# Reshaping a nanobody against a Nocardioides protein

The starting design was a 119-residue nanobody with no reliably predicted position on its target, an Immunity protein 35 domain-containing protein from Nocardioides. Nothing was assayed: all structures and effects on binding were computed.

Target sequence: MAIGRHEARAAAEGELDRGIRTSLRQPVSIDDGATQETADVFVFFYDTVAFLETGEVKHALAGNGPVIVDRVTGACRVAGSGRPWTEQLP

Starting binder: QVQLVESGGGLVQAGGSLRLSCAASGITFSDYDTGWYRQAPGKERELVAGIRGYTGRTYYADSVKGRFTISRDNAKNTVYLQMNSLKPEDTAVYYCAAGVGLGDLFDYWGQGTQVTVSS

Here is the predicted structure of the unmutated complex.
């Protein structure tokens, strides 16, 4: 049975906790208004809380591809930043 | 083949306004982070404004915030920079750029359009 957006978001939060949040000194949040959904995956974008609140370029993350969550398995991966995420799907 | 073509530059009095356009072919702007850079004589190229690709979030350099507005028309595959309250310090060549994974290193660049603000 496919997982819902709420469950997928929780998985993406876990991926951020295991990844970028371990090395970054600033708080990071999922940009919920930007979340994308296909038949096969959920795609969660994120940035620093400061950037999401202020729009100031000095706070924007660089090289941060989105978290892609499989709708069936819940498996997470962080997409590469060098190509559009739509080119990184199975 | 990717092409970014800027237009709308020119000579304008201080306090005036200009609107720059950047039309793209070979890429779809909504798939890319896009932005405007400028370079004045003897200075390094600096980011002025940008739009994150799929998020659509806009961002600005402090020096232009409140005066400049970046926007995107996905149907026309075009990015705009509305420049209000122009100052002589805004005189520069303005470049349109596009890339993925915002980091100030964009893969595609236009040839630039000159903006000159006279006092």
């Amino acid at each position: 049975m496919a997982i819902g957006r709420h469950e997928a978001r929780a998985a993406a939060e876990g991926e951020l906790d295991r990844g970028i949040r371990t090395s970054l000194r600033q708080p990071v949040s999922i940009d919920d208004g930007a979340t994308q959904e296909t038949a096969d995956v959920f795609v969660f974008f994120y940035d620093t809380v400061a950037f999401l609140e202020t729009g100031e370029v000095k706070h924007a993350l660089a090289g941060n591809g989105p978290v892609i969550v499989d709708r069936v398995t819940g498996a997470c991966r962080v997409a590469g930043s060098g190509r559009p995420w739509t080119e990184q799907l199975p | 083949q990717v092409q970014l073509v800027e237009s709308g530059g020119g000579l304008v009095q201080a306090g005036g306004s200009l609107r720059l356009s950047c039309a793209a072919s070979g890429i779809t702007f909504s798939d890319y982070d896009t932005g405007w850079y400028r370079q004045a004589p003897g200075k390094e190229r600096e980011l002025v404004a940008g739009i994150r690709g799929y998020t659509g979030r806009t961002y600005y350099a402090d020096s232009v915030k409140g005066r400049f507005t970046i926007s995107r028309d996905n149907a026309k595959n075009t990015v705009y920079l509305q420049m209000n309250s122009l100052k002589p310090e805004d005189t520069a060549v303005y470049y349109c750029a596009a890339g993925v994974g915002l980091g100030d290193l964009f893969d595609y660049w236009g040839q630039g359009t000159q903006v000159t603000v006279s006092s």

Residues are numbered sequentially along each chain, not by an antibody convention. Each step altered the baseline, the best design up to that point.

## Step 1. Positions 58, 100 and 102

The binder's first replacements were threonine 58 to alanine in CDR2, and valine 100 to alanine and leucine 102 to isoleucine in CDR3. The old residues had no assignable contacts.

The variant was predicted to gain affinity and became the baseline. It adopted a defined position, with Ile102 against target Val57 and Ala62. Ala58 grazed target Phe51 and Gly55, and Ala100 grazed target Ser81 and Gly82. Smaller side chains may have allowed a closer approach, although no single replacement could be credited.

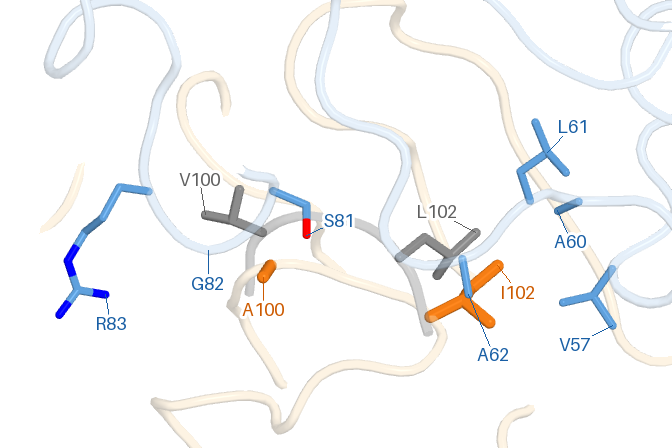
Leucine 102 to isoleucine and valine 100 to alanine, with old side chains gray, new ones orange, and target residues including Val57, Ala62 and Ser81 blue. Each close-up shows one of several predicted models, with close polar atoms joined by dashes; the text follows the consensus of the predictions, so the two can differ.

## Step 2. Positions 52, 100 and 107

This step changed binder arginine 52 to lysine, alanine 100 to threonine and aspartate 107 to glutamate. Arg52 had formed a salt bridge with target Asp47 and a hydrogen bond to the target's Leu61 backbone. Ala100 had brushed target Ser81 and Gly82, while Asp107 had no lasting partner.

Modelled binding was far inferior to the baseline's, and the binder could no longer be placed reliably. Lysine kept the charge but perhaps could not reproduce arginine's hydrogen-bonding geometry.

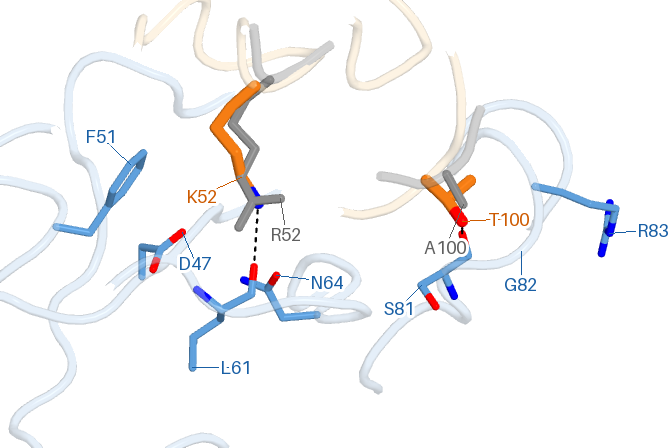
Arginine 52 to lysine and alanine 100 to threonine, with target Asp47, Leu61 and Ser81.

## Step 3. Positions 32, 57 and 102

Next came binder tyrosine 32 to arginine, arginine 57 to threonine and isoleucine 102 to glycine. Tyr32 had rested on target Pro84, and Ile102 on target Val57 and Ala62. Arg57 had paired with target Asp31 and lain along target Phe51 and Leu52, hydrogen-bonding to the latter's backbone.

Predicted binding worsened sharply, and no clear placement emerged. Removing both a salt bridge and nonpolar contact was a plausible cause.

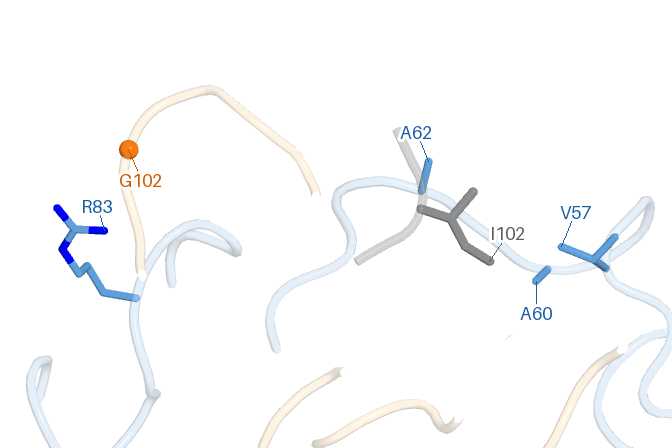
Isoleucine 102 to glycine, with target Val57, Ala60 and Ala62.

## Step 4. Position 30

A single replacement, serine 30 to tyrosine, altered a binder CDR1 residue with no persistent target contact.

Judged against the baseline, it conferred improved predicted binding and was carried forward. Tyr30 hydrogen-bonded to target Gln36, probably through its longer reach. Binder Tyr54 exchanged contact with target Pro84 for a hydrogen bond to the target's Trp85 backbone, and binder Leu105 met target Ala62. The binder's framework lost the Asp62 salt bridge to target Lys58 and the Lys65 hydrogen bond to the target's Thr54 backbone.

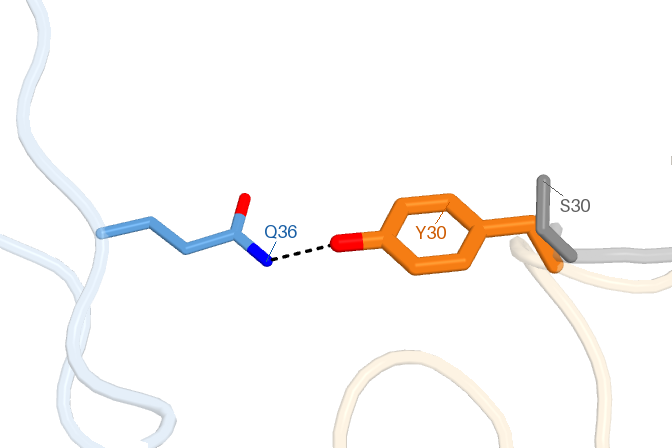
Serine 30 to tyrosine, with target Gln36.

## Step 5. Positions 54, 59 and 105

The binder replacements were tyrosine 54 to isoleucine, tyrosine 59 to isoleucine and leucine 105 to threonine. Tyr54 had engaged target Phe45 and Trp85, Tyr59 target Phe51 and Val57, and Leu105 target Ala62.

With these changes, affinity was expected to decrease greatly. The binder's position became uncertain, perhaps because branched side chains fitted the aromatic patches less well than flat rings.

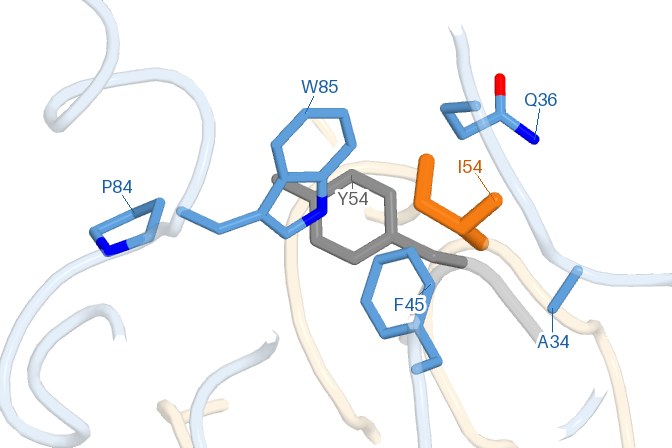
Tyrosine 54 to isoleucine, with target Phe45 and Trp85.

## Step 6. Positions 55, 100 and 102

This step changed binder threonine 55 to glycine, alanine 100 to serine and isoleucine 102 to tyrosine. Thr55 had touched target Ala34 and Phe45, Ala100 target Ser81, and Ile102 target Val57.

The combination seemed to hurt modelled binding badly. The binder shifted, bringing Tyr102 to target Phe45 and leaving Gly55 and Ser100 only glancing contacts. Binder Gly103 gained a backbone hydrogen bond with target Gly63, but binder Tyr54 lost its bond to target Trp85. The new ring may have been too bulky for isoleucine's site.

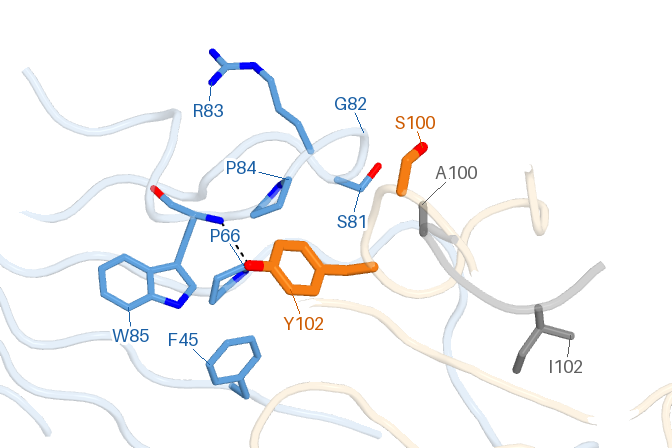
Isoleucine 102 to tyrosine and alanine 100 to serine, with target Phe45, Gly82 and Pro84.

## Step 7. Positions 30, 52 and 54

Binder tyrosine 30 to serine accompanied arginine 52 to leucine and tyrosine 54 to leucine. The old residues' polar partners on the target had included Gln36, Asp47 and the Trp85 backbone, respectively.

The variant was predicted to lose much affinity. It had no dependable placement, plausibly because leucine side chains could not form those bonds and serine was too short.

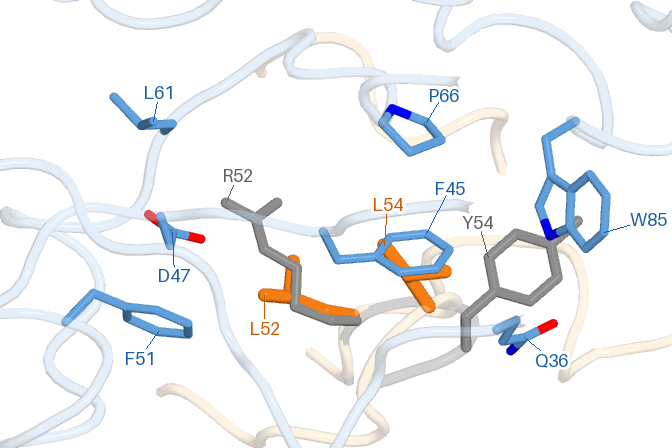
Tyrosine 54 to leucine and arginine 52 to leucine, with target Phe45, Asp47 and Trp85.

## Step 8. Positions 52, 58 and 100

Next came binder arginine 52 to glutamine, alanine 58 to tyrosine and alanine 100 to tyrosine. Arg52 had engaged target Asp47, Phe51 and Leu61. Ala58 had skimmed target Phe51 and Gly55, and Ala100 had met target Ser81.

In predicted binding, the variant was far inferior to the baseline, and its orientation was unresolved. Glutamine removed a complementary charge, and the tyrosines may have crowded the interface.

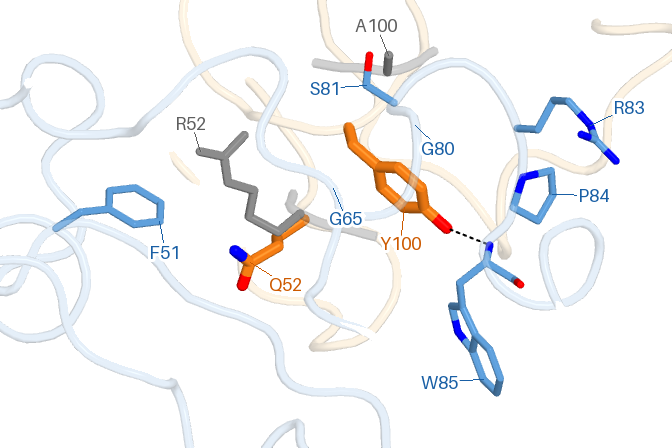
Alanine 100 to tyrosine and arginine 52 to glutamine, with target Phe51 and Ser81.

## Step 9. Position 32

Binder tyrosine 32 to phenylalanine removed the hydroxyl from a ring that had rested on target Pro84.

Computed binding worsened greatly. Phe32 only brushed that proline, while binder Ala100 and Leu105 lost their close contacts with target Ser81 and Ala62. Binder Lys65 regained its bond to the target's Thr54 backbone. The loops may have settled differently, but the contacts did not explain so large a penalty.

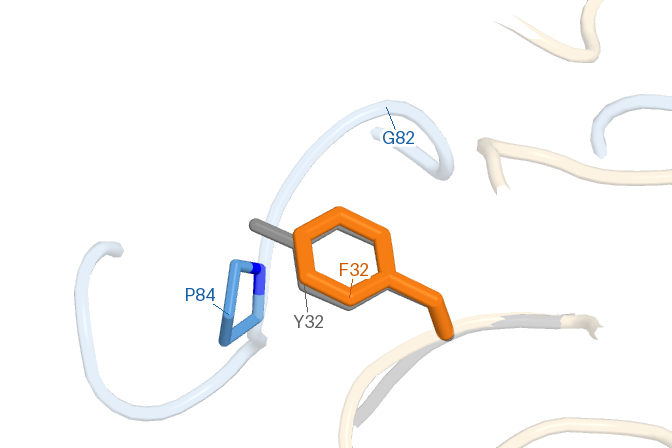
Tyrosine 32 to phenylalanine, with target Gly82 and Pro84.

## Step 10. Positions 32, 33 and 53

Binder tyrosine 32 to phenylalanine was combined with aspartate 33 to glutamate and glycine 53 to alanine. Only Tyr32 had consistently touched the target, at Pro84.

Against the baseline, the set conferred improved predicted binding and was carried forward. Phe32 lay against target Gly82, while Glu33 and Ala53 made no lasting target contact. Since Phe32 alone had been unfavorable, one or both companions evidently mattered, perhaps by adjusting loop shape.

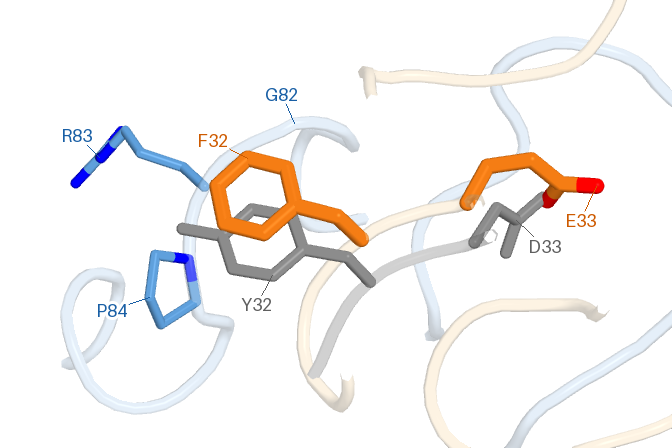
Tyrosine 32 to phenylalanine and aspartate 33 to glutamate, with target Gly82, Arg83 and Pro84.

## Step 11. Positions 31, 55 and 59

The binder replacements were aspartate 31 to isoleucine, threonine 55 to histidine and tyrosine 59 to lysine. Binder Asp31 had touched target Pro84, Thr55 target Ala34 and Phe45, and Tyr59 target Phe51 and Val57.

With this set, affinity was expected to fall steeply. No convincing arrangement remained, possibly because histidine was too large or lysine poorly suited to a nonpolar patch.

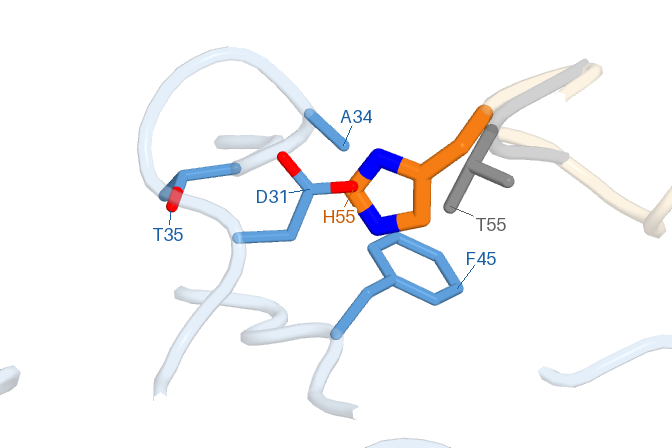
Threonine 55 to histidine, with target Ala34 and Phe45.

## Step 12. Positions 57, 59 and 100

This step changed binder arginine 57 to tryptophan, tyrosine 59 to tryptophan and alanine 100 to asparagine. Arg57 and Tyr59 had both contacted target Phe51, and Ala100 target Ser81.

The changes seemed to hurt predicted binding severely, leaving the placement uncertain. Larger rings presumably could not compensate for losing the salt bridge to target Asp31.

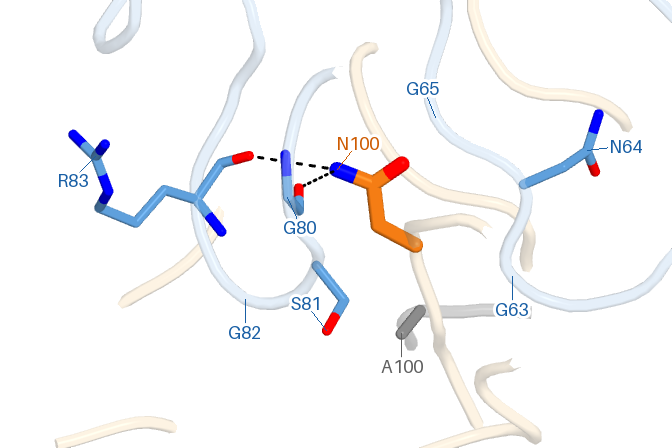
Alanine 100 to asparagine, with target Ser81, Gly82 and Arg83.

## Step 13. Positions 30, 31 and 32

In the binder's CDR1, tyrosine 30 to arginine joined aspartate 31 to glutamate and phenylalanine 32 to tyrosine. Their respective target partners had been Gln36, Pro84 and Gly82.

The variant was predicted to lose a great deal of affinity. Glu31 and Tyr32 both leaned on target Pro84, but Arg30 merely grazed target Gln36, and binder Tyr54 lost its bond to target Trp85. The missing hydrogen bonds probably contributed.

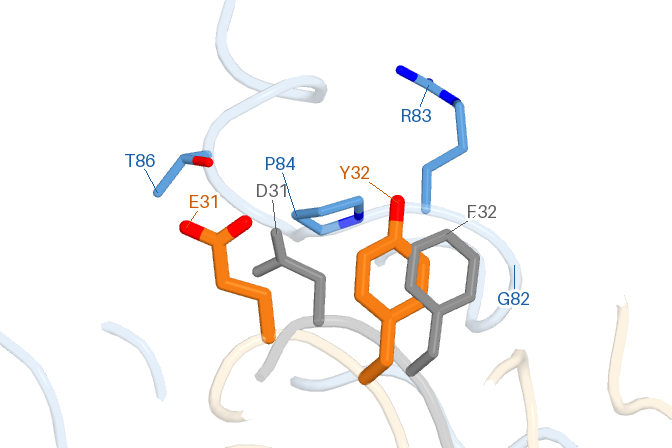
Phenylalanine 32 to tyrosine and aspartate 31 to glutamate, with target Gly82 and Pro84.

## Step 14. Position 52

Binder arginine 52 to leucine was tried alone. Arg52 had paired with target Asp47, lain against target Phe51 and bonded to the target's Leu61 backbone.

Modelled binding was far inferior to the baseline's, with no reliable placement. This isolated the importance of Arg52: a nonpolar side chain apparently could not substitute for its charge and hydrogen bonding.

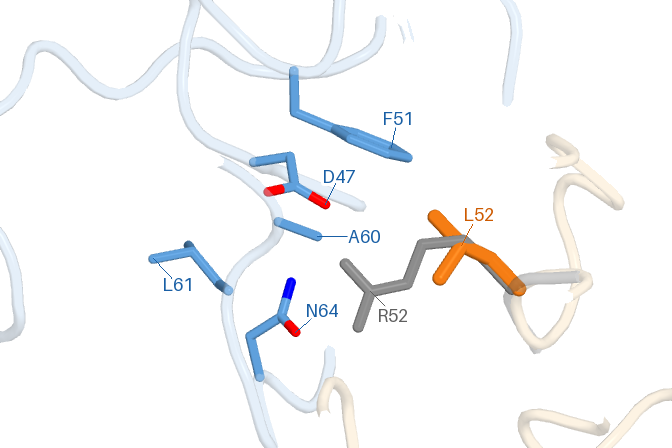
Arginine 52 to leucine, with target Asp47, Phe51 and Leu61.

## Step 15. Position 100

Binder alanine 100 to histidine put a ring where a methyl group had sat beside target Ser81.

Predicted binding worsened greatly. His100 met target Gly82, while binder Phe32 lost that contact and binder Tyr30 lost its bond to target Gln36. The larger residue may have displaced CDR1.

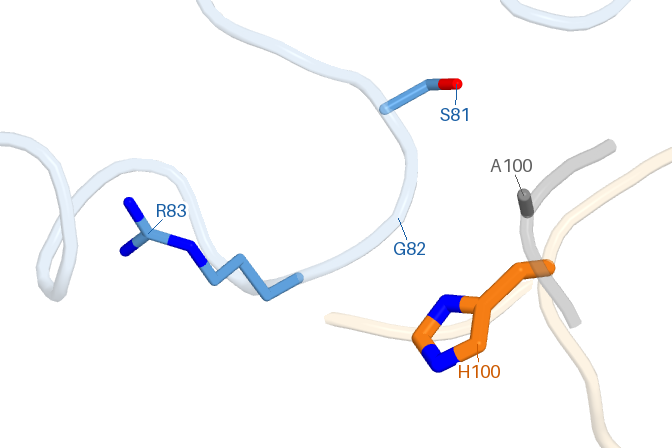
Alanine 100 to histidine, with target Ser81, Gly82 and Arg83.

## Step 16. Positions 30, 32 and 59

Next came binder tyrosine 30 to alanine, phenylalanine 32 to glutamine and tyrosine 59 to serine. Tyr30 had reached target Gln36, Phe32 target Gly82, and Tyr59 target Phe51 and Val57.

Judged against the baseline, these conferred much diminished predicted binding. The binder found no clear position, probably because removing the rings sacrificed too much contact surface.

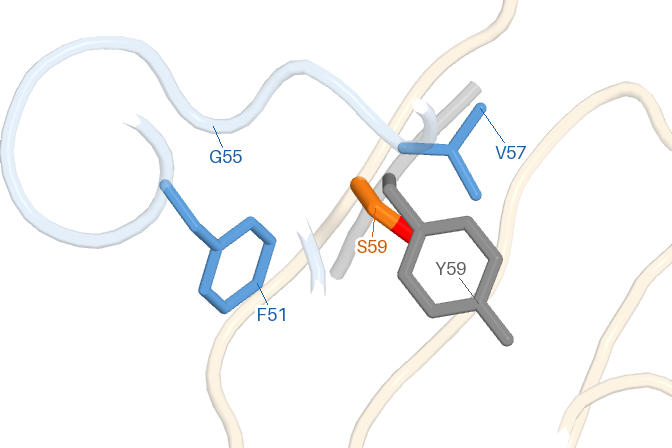
Tyrosine 59 to serine, with target Phe51, Gly55 and Val57.

## Step 17. Positions 31, 55 and 100

The binder replacements were aspartate 31 to glutamate, threonine 55 to asparagine and alanine 100 to glutamine. Binder Asp31 had met target Pro84, Thr55 target Ala34 and Phe45, and Ala100 target Ser81.

With these changes, affinity was expected to drop sharply. The complex was poorly defined, perhaps because polar amides fitted badly where compact side chains had sat.

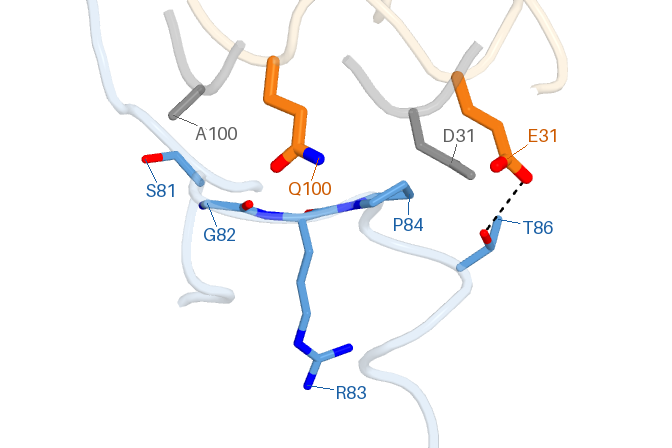
Alanine 100 to glutamine and aspartate 31 to glutamate, with target Ser81 and Pro84.

## Step 18. Positions 32, 54 and 57

This step changed binder phenylalanine 32 to alanine, tyrosine 54 to histidine and arginine 57 to leucine. Phe32 had contacted target Gly82, Tyr54 target Phe45 and Trp85, and Arg57 target Asp31, Phe51 and Leu52.

The set seemed to hurt computed binding badly and gave no settled orientation. Reduced aromatic surface and a lost salt bridge were likely contributors.

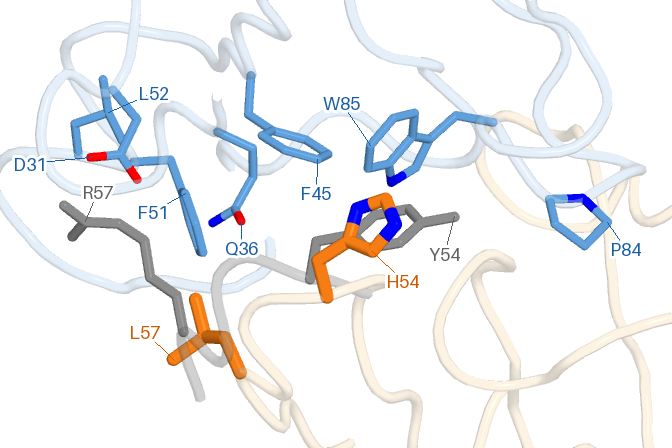
Tyrosine 54 to histidine and arginine 57 to leucine, with target Asp31, Phe45, Phe51 and Trp85.

## Step 19. Positions 32, 52 and 100

Binder phenylalanine 32 to leucine accompanied arginine 52 to valine and alanine 100 to asparagine. Their target partners had included Gly82, Asp47 and Ser81, respectively.

The variant was predicted to lose much affinity and could not be positioned reliably. Given step 14, removing Arg52 may have been sufficient.

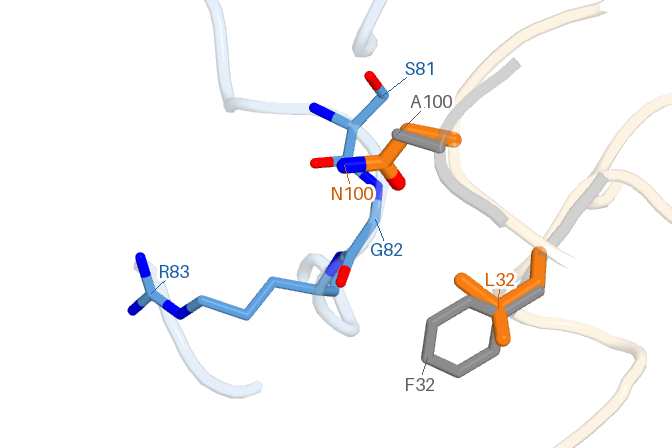
Alanine 100 to asparagine and phenylalanine 32 to leucine, with target Ser81, Gly82 and Arg83.

## What the target wants from a binder

The best design came from step 10 and retained the replacements of steps 1 and 4. It was predicted to bind far better than the start, through a well-defined interface.

Final binder: QVQLVESGGGLVQAGGSLRLSCAASGITFYDFETGWYRQAPGKERELVAGIRAYTGRAYYADSVKGRFTISRDNAKNTVYLQMNSLKPEDTAVYYCAAGAGIGDLFDYWGQGTQVTVSS

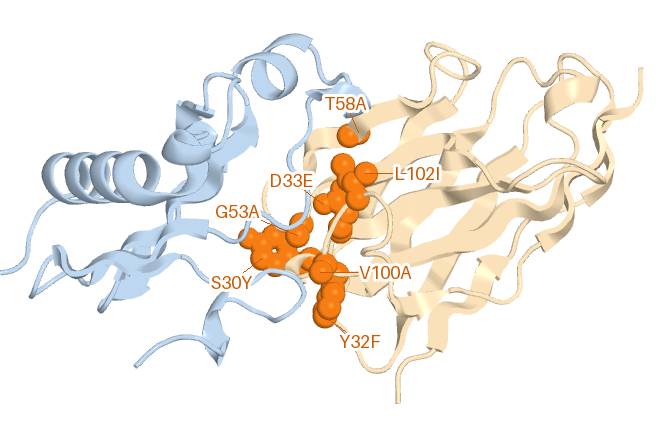
The final complex, with the target pale blue, the binder pale orange and side chains that differ from the start as orange spheres.

The predictions favored a CDR2 combining positive charge with aromatic rings. Binder Arg52 and Arg57 paired with target Asp47 and Asp31, respectively, and also bonded to the target backbone. Binder Tyr54 covered target Phe45 and Trp85, Tyr59 covered target Phe51 and Val57, and compact Thr55 fitted beside target Ala34. Of these positions, only 52 was tested alone.

Around this core, the favored binder had Tyr30 reaching target Gln36, Asp31 beside target Pro84, a small Ala100 at target Ser81, and nonpolar Ile102 against target Val57 and Ala60. Its Phe32 was favored only in the company of Glu33 and Ala53. In the binder's framework, Leu47 touched target Val57 and Lys65 paired with target Glu56, although Asp62 placed a like charge near that glutamate.

The predictions argued most directly against leucine at binder position 52, histidine at 100 and phenylalanine at 32 on its own. Combined replacements also suggested avoiding other bulky or polar residues at 100, and the loss of Arg57, Ile102 or the interface tyrosines.